# Minibinder substitutions against a cysteine hydrolase

The target was a cysteine hydrolase, possibly a single domain of it.

Target sequence: MSIALILIDIQNDYFKNGKCELFQSEETAENAKKILLFFRKNNLPVIHIQHISTDKTASFFLPNTHGSEINKIVFPLDNEEIITKHTPDSFFETDLQSILEKKNITNLVICGMMSHMCIDTSVRTAKKLRYDITLISDACTTKNLSWNNIEINANTVHQVFMASLQNSFADVKNTDKFLSNYHK

Starting binder sequence: MMTLEEVVELAVELLNTPEEALRYYLRLVKAGDVTDGDSPEEAAEFLRAYREAREARRRRERR

Predicted complex (target, then binder):
Amino acid sequence: MSIALILIDIQNDYFKNGKCELFQSEETAENAKKILLFFRKNNLPVIHIQHISTDKTASFFLPNTHGSEINKIVFPLDNEEIITKHTPDSFFETDLQSILEKKNITNLVICGMMSHMCIDTSVRTAKKLRYDITLISDACTTKNLSWNNIEINANTVHQVFMASLQNSFADVKNTDKFLSNYHK
Amino acid sequence: MMTLEEVVELAVELLNTPEEALRYYLRLVKAGDVTDGDSPEEAAEFLRAYREAREARRRRERR
Repeated sequence: MSIALILIDIQNDYFKNGKCELFQSEETAENAKKILLFFRKNNLPVIHIQHISTDKTASFFLPNTHGSEINKIVFPLDNEEIITKHTPDSFFETDLQSILEKKNITNLVICGMMSHMCIDTSVRTAKKLRYDITLISDACTTKNLSWNNIEINANTVHQVFMASLQNSFADVKNTDKFLSNYHK
Repeated sequence: MMTLEEVVELAVELLNTPEEALRYYLRLVKAGDVTDGDSPEEAAEFLRAYREAREARRRRERR
């Protein structure tokens, strides 16, 4: 089984004092760190996705800002890939698929932000490309959404997207379940 | 804001080399995330503390 960890958009603007702080972003990143350290300990591939907005009117993830930097809790090693994307889809107009193919990766472990946007989009594309996906639910988070002046709290948004992706697109499990079931 | 001890502990946990650790430290200083500054003496103090903590961690993990 050729497996890689994909950390999506765990960047400073999603944290306290950032331009778009998410629900429990620090706790979420601590869980991502547990997975990251497991992959590093086992010499397994790690790929970081960094979102950079190309729209100068965007409110966050602007080029060359502290807000667009990958958060300190999951700071990349020099030998780990960092892939820049400009859309919610981590595969669209990036080298992600070619890097995964070169490394003979068939199984993805995915964590990151936001559950309803970049995570949702990237998981669905990865499934279409025939990857097997494990999605780490408590290492993903999102924000409140509103529709027609009705506010939907972040936890509800997150739960709906995890439920939507479960079974048809990914094997959704929390950090502890993933770590306890991995027999390597 | 993080103390020197806190940033050293995190660097030992996350990073493999003094070079990676120094880049990490300097990034945190620039971001205002640590109480210490980026003078050559402060960076050297960080690196000494990092090396000591890294060695101590390795001894614990050999058990």

Nothing here was measured experimentally; the structures and the effects on binding were all computational predictions.

Step 1. Leu15→Met, in the loop between the binder's first two helices, gave a much poorer predicted binder. The leucine had rested against target Phe75, and with methionine the binder could not be placed reliably on the target. A branched side chain may have suited this spot better than a flexible, unbranched one. The starting design remained the running best.

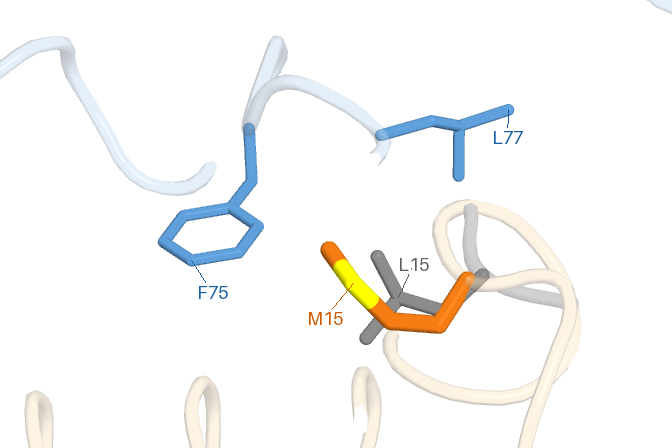
Leu15→Met overlaid on the earlier design's pose, with the old side chain gray, the new one orange and target Phe75 and Leu77 blue. These views use one predicted model apiece and draw its polar contacts as dashes; the text goes by what most predictions agree on, which may be fewer bonds.

Step 2. With Glu20→Tyr in helix 2, the design was a far poorer predicted binder. The glutamate had contacted target Leu77 and Asp78 and hydrogen bonded to the backbone of Asp78, despite their like charges. The variant had no dependable binding pose, perhaps because it lost that bond or because the ring was too bulky.

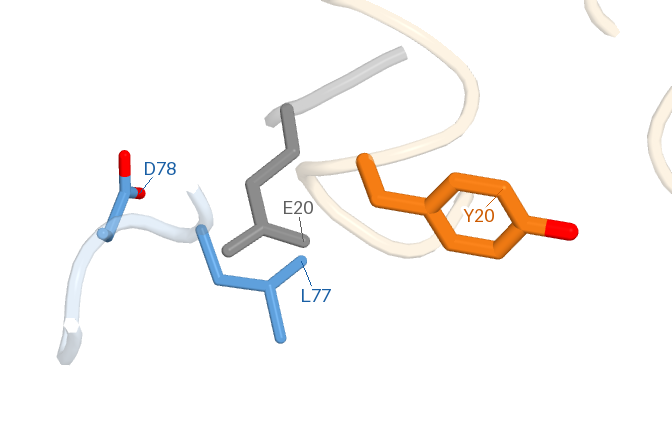
Glu20→Tyr overlaid on the earlier pose, with target Leu77 and Asp78.

Step 3. Arg23→Tyr, also in helix 2, made a much poorer predicted binder. The arginine had formed a salt bridge with target Asp78, which a neutral tyrosine could not replace. The modelled complex became uncertain, suggesting that positive charge was useful beside this acidic residue.

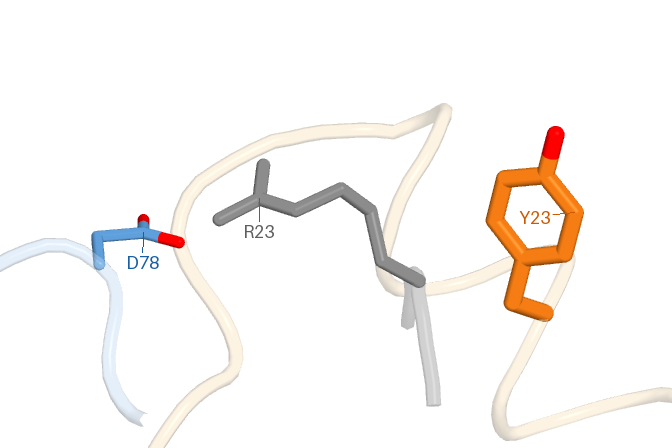
Arg23→Tyr overlaid on the earlier pose, with target Asp78.

Step 4. Glu13→Ile in helix 1 produced a far poorer predicted binder. The glutamate had lain against target Lys33 and Leu37 and paired with the lysine's charge. No convincing pose emerged for the variant. Isoleucine offered only a nonpolar surface, which probably could not make up for the salt bridge.

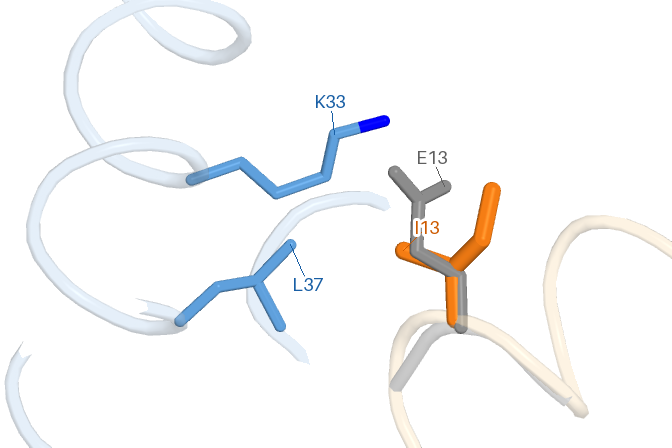
Glu13→Ile overlaid on the earlier pose, with target Lys33 and Leu37.

Step 5. Tyr24→Phe in helix 2 gave a better predicted binder and became the running best. The tyrosine had packed against target Lys72 and Phe75 and hydrogen bonded to the Lys72 backbone. Phenylalanine kept the packing without the bond. The ring therefore seemed to be the useful part, and the hydroxyl may have cost more to take out of water than its bond repaid.

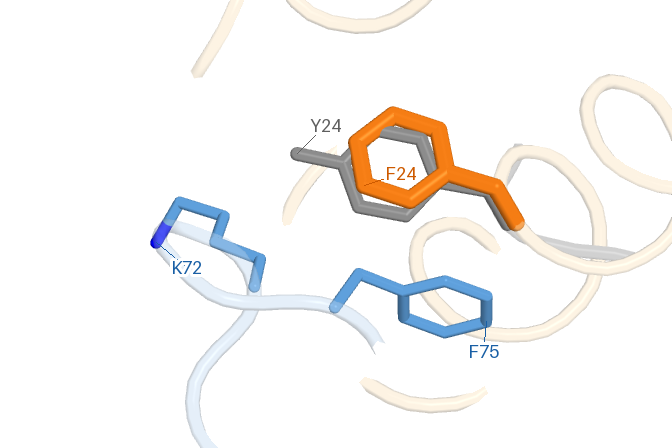
Tyr24→Phe with target Lys72 and Phe75.

Step 6. The loop substitution Leu15→Trp yielded a much poorer predicted binder. In the running best, the leucine only grazed target Phe75 and Leu77, yet tryptophan left the binder's placement in doubt. Such light contacts did not explain so large a loss, although the big ring may have been hard to accommodate.

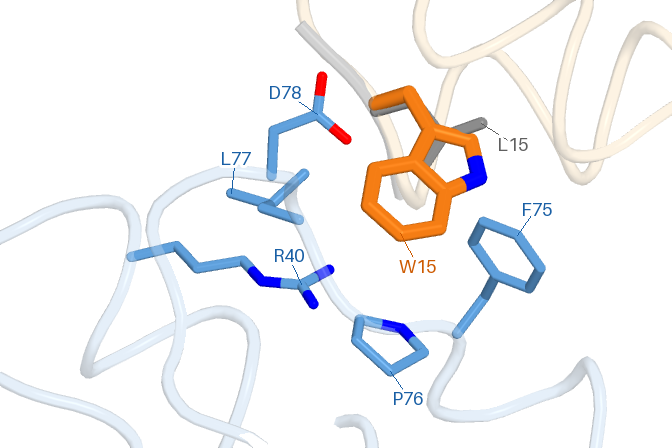
Leu15→Trp overlaid on the earlier pose, with target Arg40, Phe75, Pro76, Leu77 and Asp78.

Step 7. With Asn16→Leu in the same loop, the design was a better predicted binder, and the substitution was carried forward alongside Phe24. The asparagine had scarcely reached target Leu77, whereas leucine settled against target Phe75. Binder Leu15 also gained packing with target Leu37 and Lys41, while binder Glu13 lost its contact with Leu37. The gain plausibly came from fuller nonpolar contact along the loop.

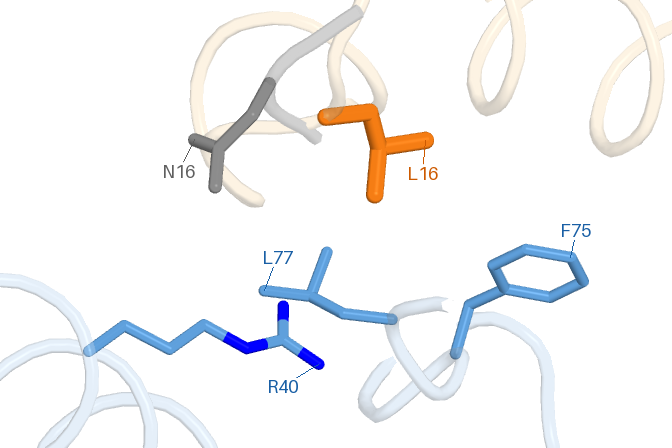
Asn16→Leu with target Arg40, Phe75 and Leu77.

Step 8. Leu14→Thr in helix 1 and Phe24→Ser in helix 2 together made a far poorer predicted binder. Binder Leu14 had touched target Lys33 and used its backbone to hydrogen bond with target Arg40, while binder Phe24 had covered target Lys72 and Phe75. The variant had no reliable pose. Both substitutions traded hydrophobic bulk for a small polar group, and their effects could not be separated.

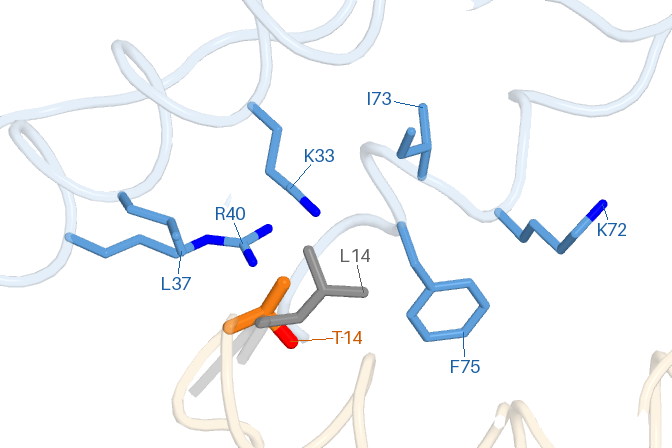
Leu14→Thr overlaid on the earlier pose, with target Lys33, Leu37, Arg40, Lys72, Ile73 and Phe75.

Step 9. Leu14→Tyr on its own resulted in a much poorer predicted binder. The leucine's contact with target Lys33 and backbone bond to target Arg40 gave way to an uncertain complex. Tyrosine could in principle make the same backbone bond, so its longer, polar-tipped side chain was the likelier problem.

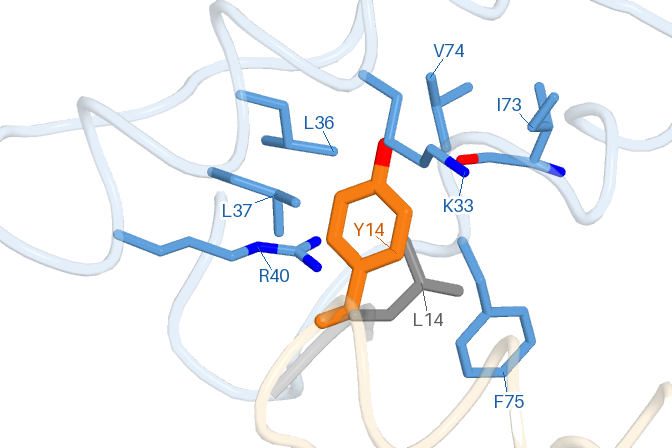
Leu14→Tyr overlaid on the earlier pose, with target residues including Lys33, Leu37, Arg40 and Ile73.

Step 10. Phe24→Tyr, a return to the starting residue, was a far poorer predicted binder than the running best. Both rings lay against target Lys72 and Phe75, so the contacts did not account for the size of the drop. This time the tyrosine made no hydrogen bond to the target backbone, and an unpaired hydroxyl may have been costly. The direction agreed with step 5.

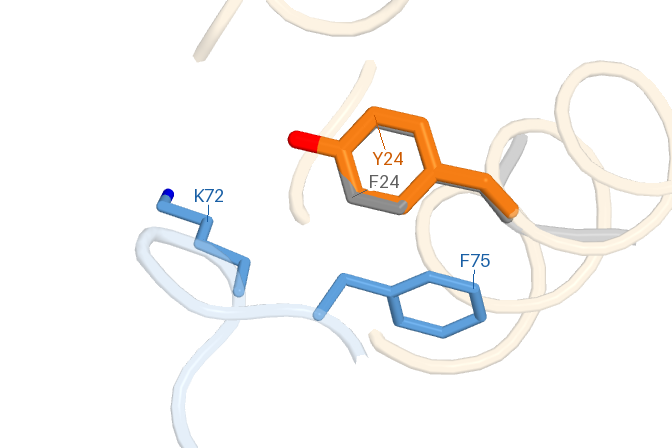
Phe24→Tyr with target Lys72 and Phe75.

Step 11. Asp33→Glu, in the loop after helix 2, and Tyr50→Phe, in helix 3, gave a better predicted binder, and both joined the running best. The aspartate had only brushed target His66. Glutamate, longer by one methylene group, hydrogen bonded to His66 and formed a salt bridge with target Lys72. Binder position 50 had no lasting target contact before or after. The added reach was the more evident explanation, but neither substitution was tested alone.

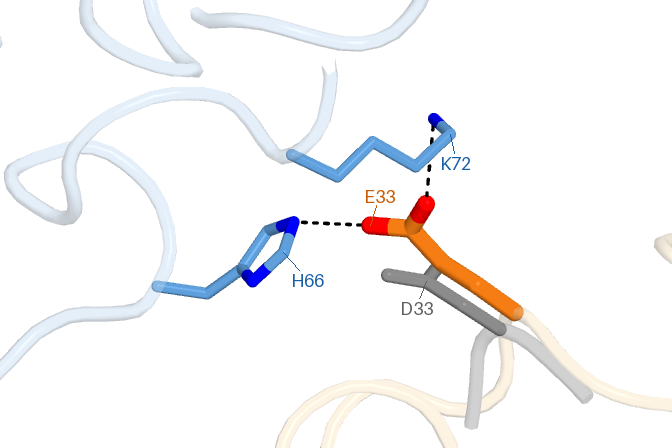
Asp33→Glu with target His66 and Lys72.

Step 12. Ala31→Asp in helix 2 made a comparable predicted binder and was not kept. Where alanine had hardly met target His66, aspartate packed against it and formed a hydrogen bond, and binder Arg27 gained packing with target Glu69. However, binder Glu33 lost its own bond to His66, and the new negative charge sat close to Glu69. These gains and costs may have cancelled.

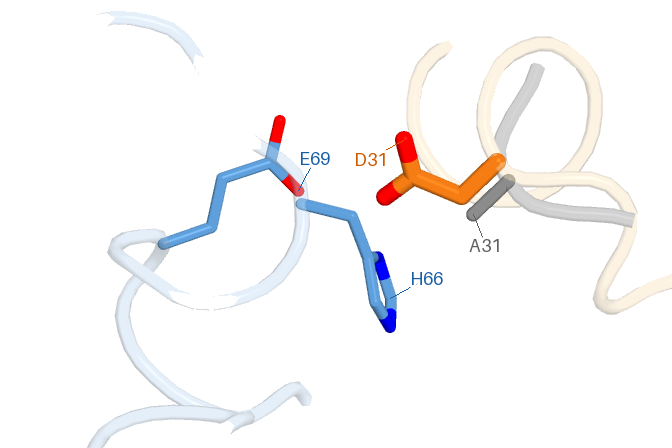
Ala31→Asp with target His66 and Glu69.

Step 13. Combining Phe24→Leu and Leu28→Tyr in helix 2 produced a much poorer predicted binder. Binder Leu24 still met target Phe75 but no longer target Lys72, which binder Tyr28 contacted as Leu28 had. Binder Glu33 lost its bonds to target His66 and Lys72, and binder Arg27 came away from Phe75. Binder Leu14 gained contact with target Ile73, while binder Glu19 ended up near the like charge of target Asp78. Disruption around Lys72 was a plausible cause, though it could not be assigned to either substitution.

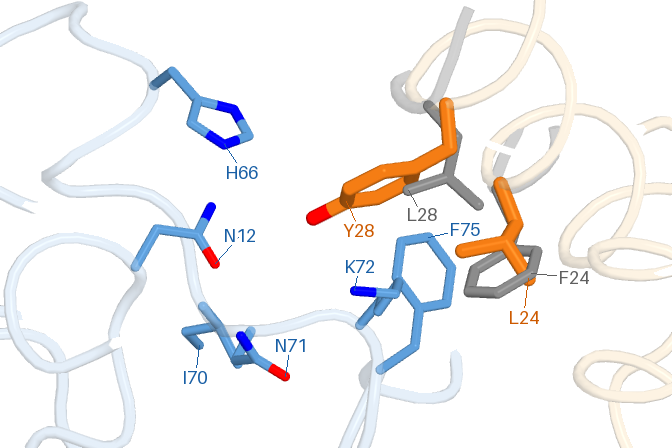
Phe24→Leu and Leu28→Tyr with target residues including His66, Lys72 and Phe75.

Step 14. With Phe24→Ala in helix 2 and Glu33→Gln in the following loop, the design was a far poorer predicted binder. Alanine removed the ring that had rested on target Lys72 and Phe75, and glutamine removed the charge that had paired with Lys72. The binder could no longer be positioned with confidence, and either loss or both might have been responsible.

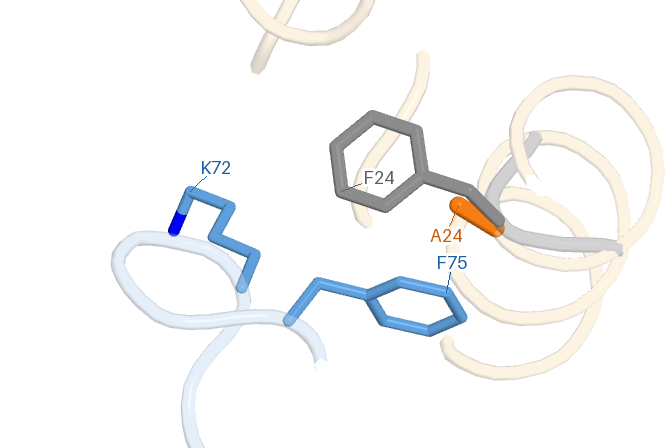
Phe24→Ala overlaid on the earlier pose, with target Lys72 and Phe75.

Step 15. Glu20→Asp with Ala31→Asp, both in helix 2, left predicted binding about unchanged, so the running best stood. Binder Asp20 kept the contact with target Leu77 and the bond to the target Asp78 backbone, but lost both the packing on Asp78 and the close approach to its charge. Binder Arg23 exchanged its salt bridge with Asp78 for contact with target Phe75 and a hydrogen bond to the target Pro76 backbone. As in step 12, binder Asp31 took over the bond to target His66 from binder Glu33. The contacts appeared to have been rearranged without net benefit.

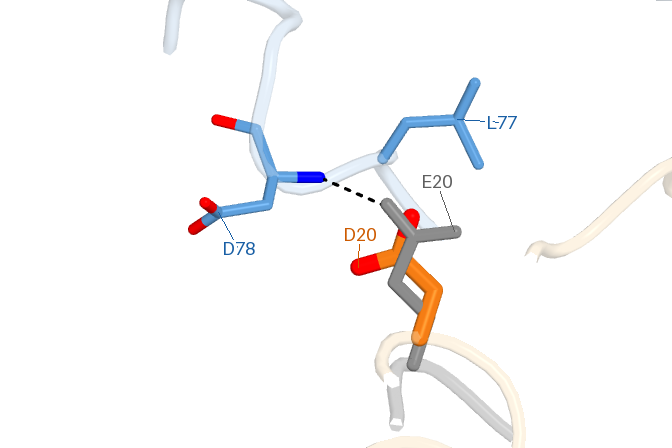
Glu20→Asp with target Leu77 and Asp78.

The best design overall came from step 11 and carried Asn16→Leu, Tyr24→Phe, Asp33→Glu and Tyr50→Phe. It was a far better predicted binder than the start, with a confidently modelled interface.

Final binder sequence: MMTLEEVVELAVELLLTPEEALRFYLRLVKAGEVTDGDSPEEAAEFLRAFREAREARRRRERR

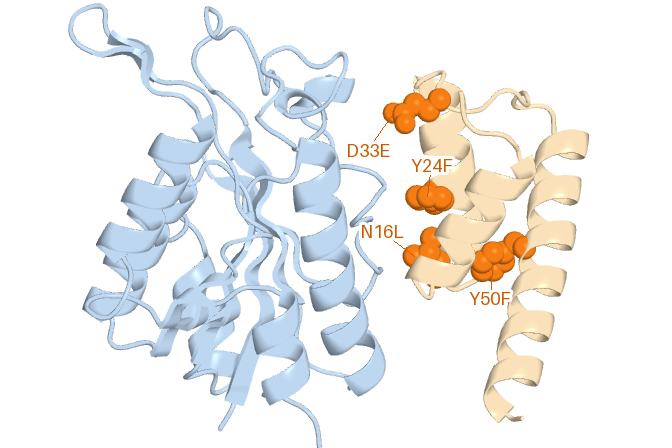
The whole final complex, with the target pale blue, the binder pale orange and the side chains that differ from the start as orange spheres.

The predictions favored a nonpolar center built around target Phe75 and the long side chain of target Lys72. Binder Phe24 spanned both, with binder Leu16 against Phe75 and binder Met2, Leu10 and Leu28 against Lys72. Leucine was also preferred over the alternatives tried at binder position 14, beside target Lys33 and Arg40, and at position 15, against target Leu37 and Lys41.

Around that center, the predictions favored complementary charges: binder Glu13 with target Lys33, binder Arg23 with target Asp78, and probably binder Glu33 with target Lys72 and His66. Binder Arg27 paired with target Glu69 but was never varied. Binder position 20 suited an acidic side chain able to bond to the target Asp78 backbone, whether glutamate or, in a paired substitution, aspartate. The changes to avoid were tyrosine at binder positions 14, 20, 23 and 24, methionine or tryptophan at 15, and isoleucine at 13. Every variant with a smaller residue at 24 was also a much poorer predicted binder, although each carried a second substitution.